Mutating a nanobody against a DUF3572 family protein

The target is a DUF3572 family protein from Sphingosinicellaceae.

Target sequence: MGQGGHERTAPPAEGAANEAWDVLMLRALAVIVAEEHLRSRFLALTGYTPHDLVARAGRPDLRHAVADFLAGHEPDLRFVAARLGLEPRRLCAPC

Starting nanobody, numbered sequentially along the chain: QVQLVESGGGLVQAGGSLRLSCAASGFTDPIQFVYWYRQAPGKEREWVAAILLVFDATEYADSVKGRFTISRDNAKNTVYLQMNSLKPEDTAVYYCYVISPREYWGQGTQVTVSA

Every structure here, like every gain, loss or lack of change, is a computational estimate rather than a measurement.

1. Q: What does E59→S do in the nanobody's CDR2? A: The predicted effect is neutral. Glutamate hydrogen-bonds to target H51 and rests against target V54 and A55. The shorter serine keeps the latter contacts but gives up the bond. The nanobody also repositions, bringing its Y35, A57 and E103 against the target, which may offset the loss. The starting design remains the baseline.

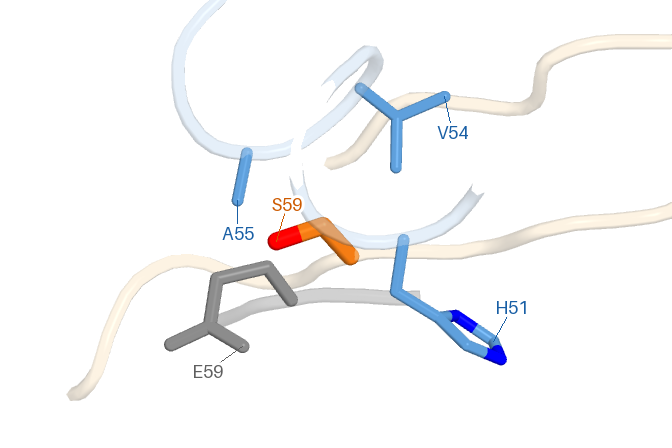
E59→S near target H51, V54 and A55, with the old side chain gray, the new one orange and target residues blue. Each close-up shows one of several predicted models, with close polar atoms joined by dashes; only those that persist from model to model count as bonds in the text.

2. Q: How does F55→G/Y97→F, in CDR2 and CDR3, compare? A: Its predicted effect is negative. The binder's F55 ring lies against target R39 and P50, whereas glycine has no side chain and makes no lasting contact. Position 97 is peripheral with either ring. The binder moves, and its P101 leaves target L84. Losing the F55 surface is the likelier cause, though the mutations are not separated. Neither is kept.

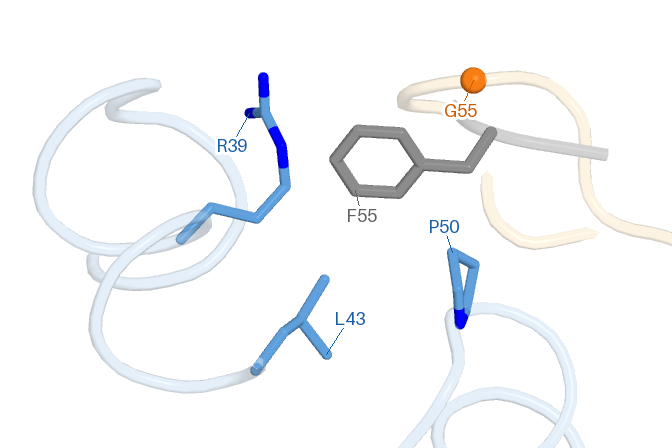
F55→G with target R39, L43 and P50.

3. Q: What follows from A50→D in CDR2? A: The predicted effect is negligible. Alanine only grazes target V54, and aspartate does the same despite some movement of the binder. The new charge seems to find neither a partner nor a conflict, and the baseline stands.

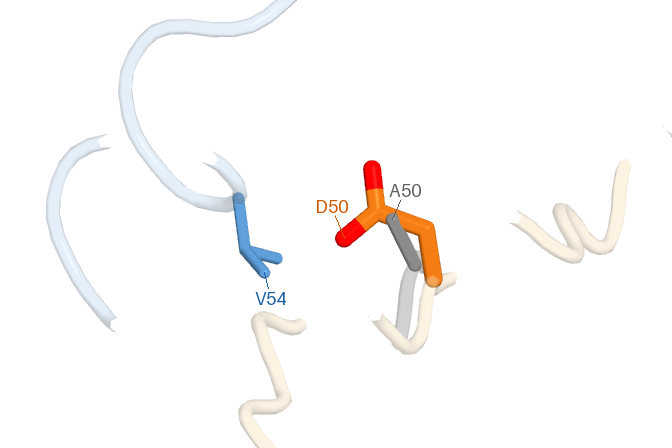
A50→D beside target V54.

4. Q: What about F33→Y/F55→L/T58→P, across CDR1 and CDR2? A: The predicted effect is strongly negative. In the baseline, binder F33 meets target L29 and A30, binder F55 covers target R39 and P50, and binder T58 sits at the margin. The variant cannot be placed reliably, so its contacts are unknown. A hydroxyl in a nonpolar patch, a lost ring or a proline-constrained backbone could each contribute. All are dropped.

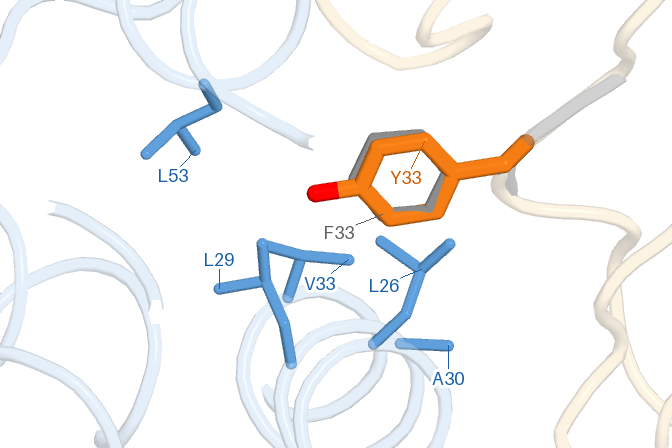
F33→Y, overlaid on the earlier design's pose, with target L26, L29, A30, V33 and L53.

5. Q: How does Q32→Y in CDR1 fare? A: This mutation alone has a large negative predicted effect. Glutamine fits against target A30, V33 and A34, while the tyrosine variant has no dependable binding arrangement. A broad, rigid ring plausibly suits this helix surface less than a slender, flexible side chain. Q32 stays.

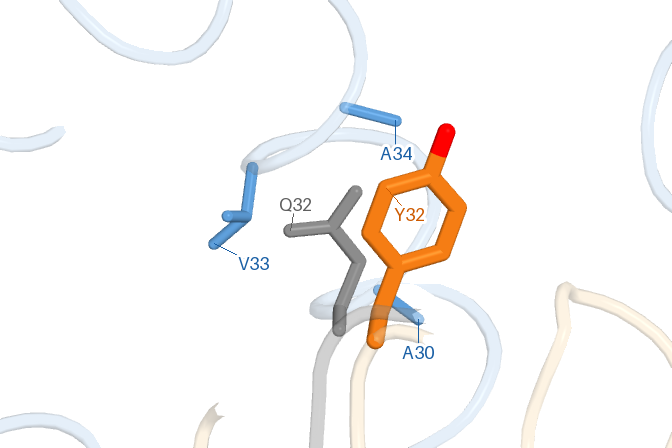
Q32→Y with target A30, V33 and A34.

6. Q: What happens with L52→I in CDR2 joined to CDR3 changes, as L52→I/I99→Y/R102→I? A: The predicted effect is sharply negative. Binder L52 normally nestles against target L53 and V54, and binder I99 against target L26 and R27, with binder R102 hardly involved. Two hydrophobic contact residues change shape together, which may spoil the fit, but the modelled complex is too uncertain to assign blame. The baseline is retained.

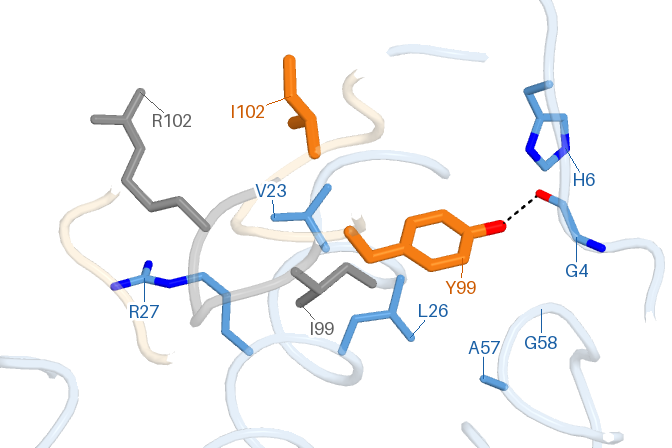
I99→Y and R102→I, with target residues including V23, L26 and R27.

7. Q: Where does F33→M/Y35→H/R102→K, in CDR1 and CDR3, lead? A: To a neutral predicted effect. Position 33 trades target L29 and A30 for target V54. Position 35 leaves target L26 and only skims target A57, while position 102 stays marginal. As the binder resettles, its L52 and A57 reach target P50, perhaps compensating for the lost aromatic contacts. The variant is not adopted.

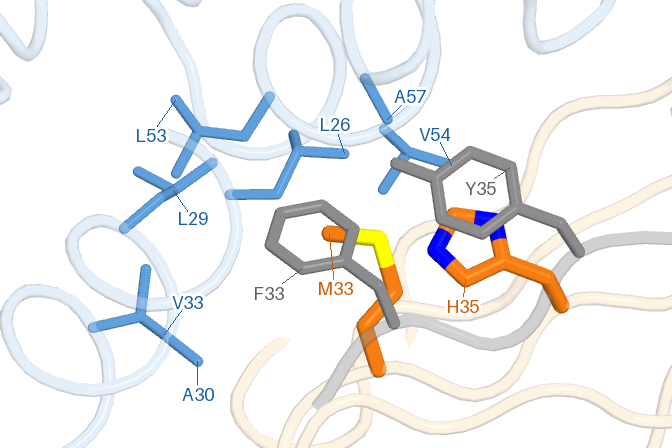
F33→M and Y35→H, with target residues including L26, L29, A30, V54 and A57.

8. Q: What is the result of P101→V in CDR3? A: The predicted effect is strongly positive. Valine preserves the backbone hydrogen bond to target R27 and the contact with target L84, but gives up target V31. The binder reorients: its framework Y37 hydrogen-bonds to the backbone of target P11, and its W47 meets target T9 and A10. Since valine itself adds no contact, removing proline's backbone constraint may be what lets the loop settle better. This variant becomes the baseline.

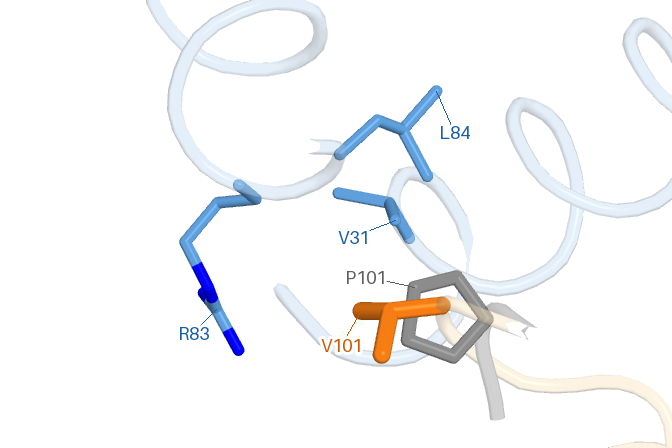
P101→V with target V31, R83 and L84, the old binder overlaid on the new pose.

9. Q: How does Q32→W/E59→G, in CDR1 and CDR2, perform? A: Its predicted effect is strongly negative. The baseline's Q32 touches target A30, V33 and A34, and its E59 bonds to target H51, but the variant yields no trustworthy complex. Serine was tolerated at 59 and tyrosine was not at 32, so the bulky tryptophan is the main suspect, although glycine may contribute. Both are discarded.

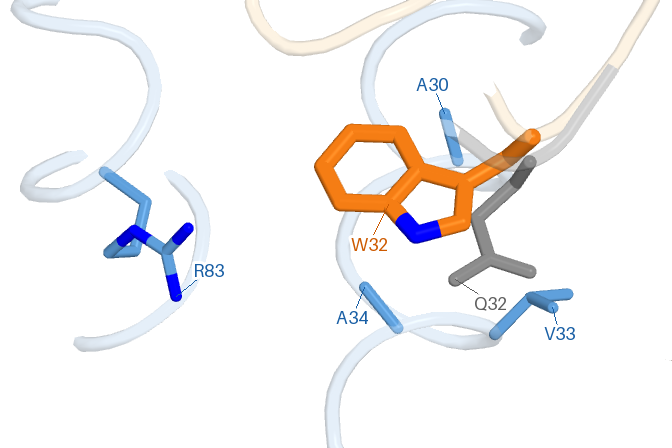
Q32→W with target A30, V33, A34 and R83.

10. Q: What comes of V54→I/I99→W, in CDR2 and CDR3? A: A large negative effect is predicted. Binder position 54 loosens its contact with target R39. Tryptophan keeps isoleucine's partners, target L26 and R27, and adds target V23. Binder A57 and T58 also gain target H51, while binder Q32 loses target A30. The larger side chains may disturb the seating on that helix, but the contacts do not explain so big a drop. The baseline holds.

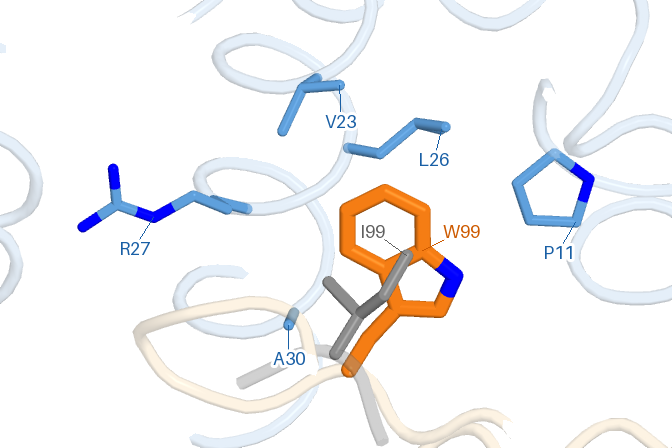
I99→W with target P11, V23, L26, R27 and A30.

11. Q: What does I99→M/E103→D do within CDR3? A: The predicted effect is negative. Methionine only brushes target L26 and A30, where isoleucine sat firmly against target L26 and R27. Aspartate withdraws from target E14, ending both a contact and a like-charge encounter. Binder Q32 again loses target A30. Looser packing at 99 may outweigh any electrostatic relief, and the pair is set aside.

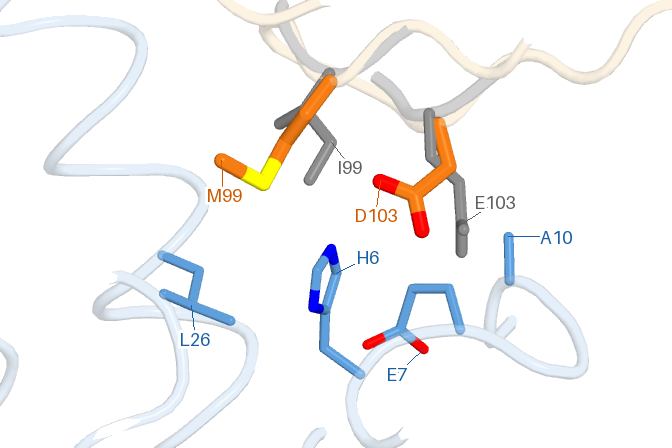
I99→M and E103→D with target H6, E7, A10 and L26, the old binder overlaid on the new pose.

12. Q: How does Y35→L in CDR1 turn out? A: The predicted effect is essentially neutral. Tyrosine rests on target P11 in this baseline, whereas leucine finds no consistent partner. The binder also moves enough for its Y37 and W47 to release target T9, A10 and P11. Their loss costs little, suggesting that these contacts with the target's N-terminal loop are dispensable. Y35 stays in the baseline.

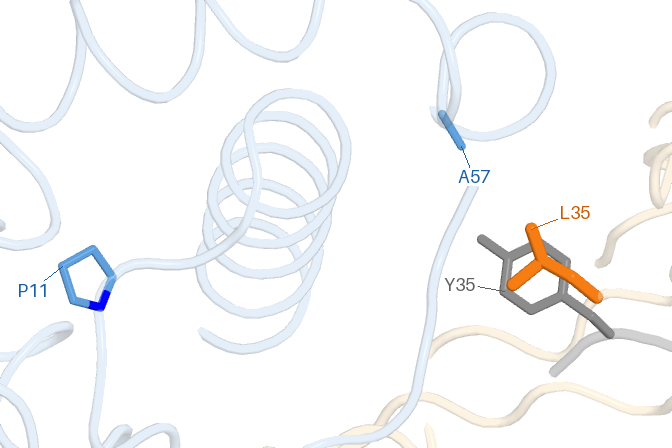
Y35→L with target P11 and A57.

13. Q: And I99→E in CDR3? A: Here the predicted effect is negative. Glutamate still touches target L26 but loses target R27, with no salt bridge despite their opposite charges. In the altered arrangement, binder Q32 leaves target A30, and binder Y35 and Y37 leave target P11. Together with the other substitutions at 99, this suggests a preference for a compact, branched hydrophobic residue. Isoleucine remains.

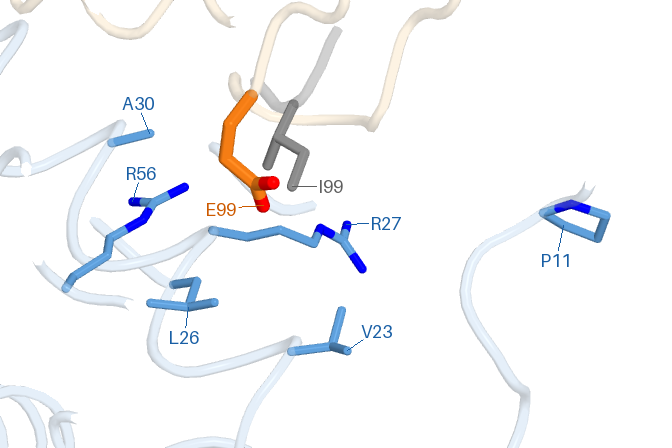
I99→E with target residues including V23, L26, R27 and A30.

14. Q: What results from Y35→P/S100→T/E103→A, in CDR1 and CDR3? A: The predicted effect is heavily negative. Position 35 loses target P11, position 100 stays peripheral, and position 103 exchanges target E14 for target R27. Binder Y37 and W47 release the target's N-terminal loop, but that was harmless with Y35→L. Proline may instead distort the strand around position 35, though nothing isolates its role. None of these is carried forward.

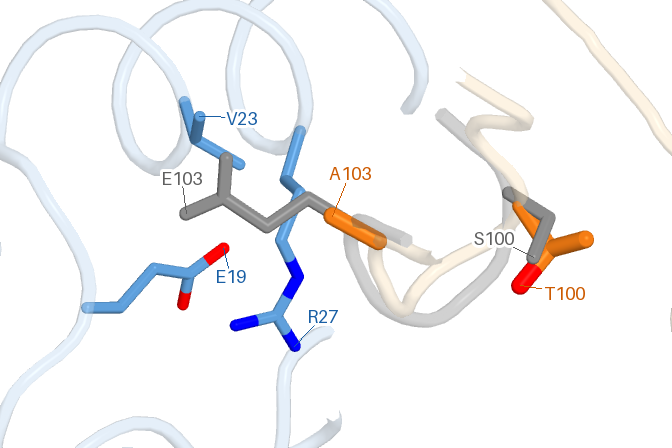
E103→A and S100→T with target E19, V23 and R27, the old binder overlaid on the new pose.

15. Q: What does E103→H in CDR3 bring? A: A neutral effect is predicted. Histidine removes the like-charge pairing with target E14 while still touching it, and also reaches target V23 and R27. The chemistry looks more compatible, yet the outcome suggests that the repulsion was minor and the added contacts count for little. The baseline keeps E103.

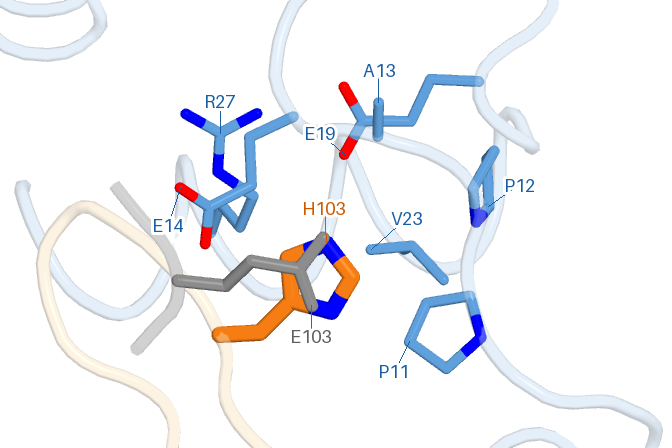
E103→H with target residues including E14, E19, V23 and R27.

16. Q: How does V54→A in the binder's CDR2 compare? A: The predicted effect is close to nil. Valine leans on target R39, while the smaller alanine only skims target V33 and R39. Binder F55 loses target L43, and binder Y37 gains target A10. Valine's extra bulk appears to contribute little, and the baseline is unchanged.

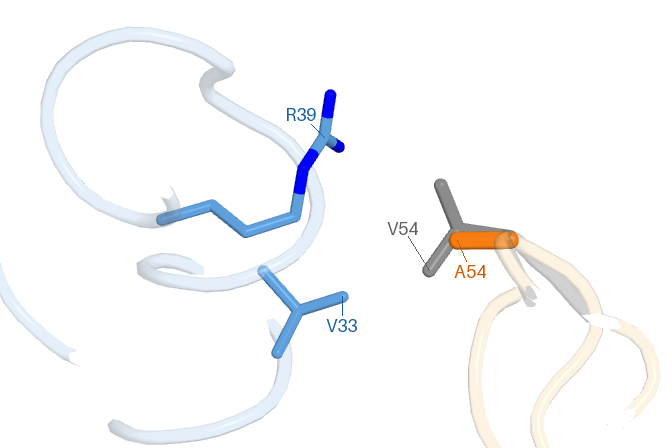
Binder V54→A with target V33 and R39.

17. Q: What happens with I31→P/A57→S/V101→A, one mutation in each CDR? A: The predicted effect is positive. Position 31 has no persistent contact before or after. Serine at 57 settles against target V54, which alanine only grazed. Alanine at 101 loses target L84 but keeps the backbone bond to target R27, suggesting that a large side chain is unnecessary there. Several other contacts disappear, so contacts alone do not explain the gain; proline might help shape CDR1. All three enter the baseline together.

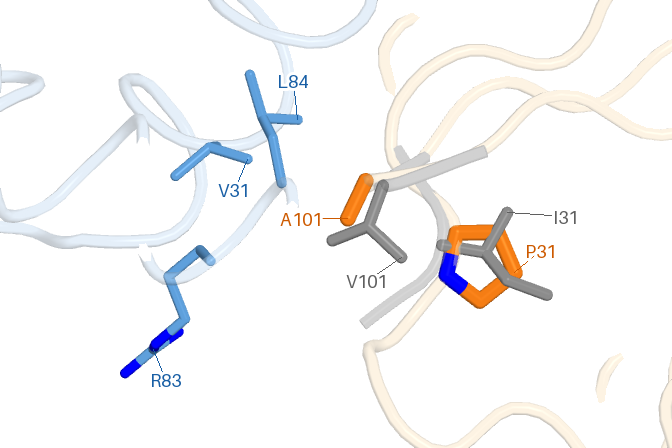
V101→A and I31→P with target V31, R83 and L84.

18. Q: What is the effect of Y35→F/S57→K, in CDR1 and CDR2? A: It is predicted to be positive. Tyrosine now makes only glancing contact with target L26 and A57, whereas phenylalanine sits against both. The longer lysine exchanges target V54 for target P50 and H51. Binder F33 gains target L26, and binder L52 regains target V54. Closer nonpolar packing is a plausible reason, though neither mutation can be credited alone. Both are kept.

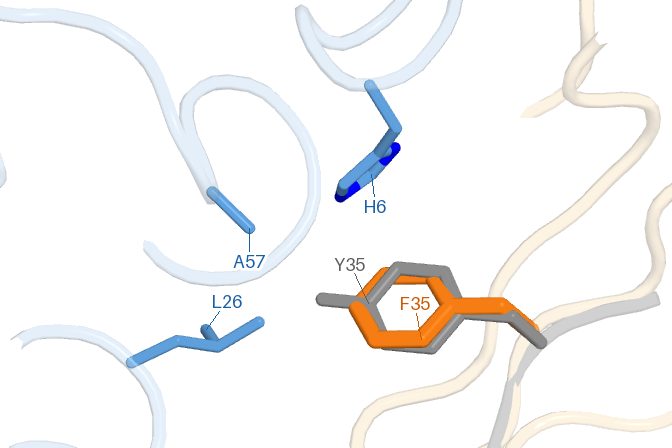
Y35→F with target H6, L26 and A57.

This last variant is the best overall. It carries I31→P/Y35→F/A57→K/P101→A relative to the start, with a large positive predicted effect and a confidently modelled interface.

Final sequence: QVQLVESGGGLVQAGGSLRLSCAASGFTDPPQFVFWYRQAPGKEREWVAAILLVFDKTEYADSVKGRFTISRDNAKNTVYLQMNSLKPEDTAVYYCYVISAREYWGQGTQVTVSA

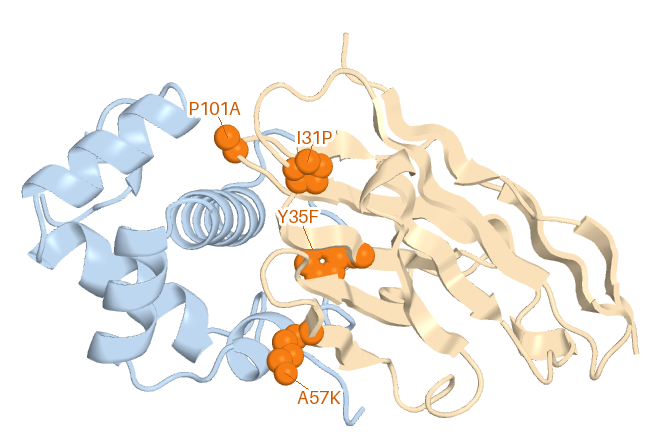
The final complex, with the target pale blue, the binder pale orange and side chains that differ from the start as orange spheres.

The predictions favor a binder that covers two largely nonpolar patches of this target. On the helix spanning target L26 to A34, they favor a slender glutamine at binder position 32, a hydrophobic residue such as phenylalanine at 33, and isoleucine at 99. Phenylalanine at 35 joins this patch in the best design, although that position tolerates other residues. At 101, they favor alanine or valine over proline, with the backbone hydrogen bond to target R27 preserved.

Around target R39 and the stretch from P50 to A55, the favored design uses binder L52 and the F55 ring for packing, with K57 alongside. Its T58 backbone and E59 hydrogen-bond to target H51, though the E59 bond appears replaceable. Binder positions 50, 54 and 103 allow some latitude, and contacts with the target's N-terminal loop seem optional.

The clearest things to avoid, according to the predictions, are a bulky aromatic at 32 and an acidic residue at 99. Other replacements of I99, removal of the F55 ring, and proline at 35 or 58 also accompany losses, but only in combinations, so those warnings are less certain.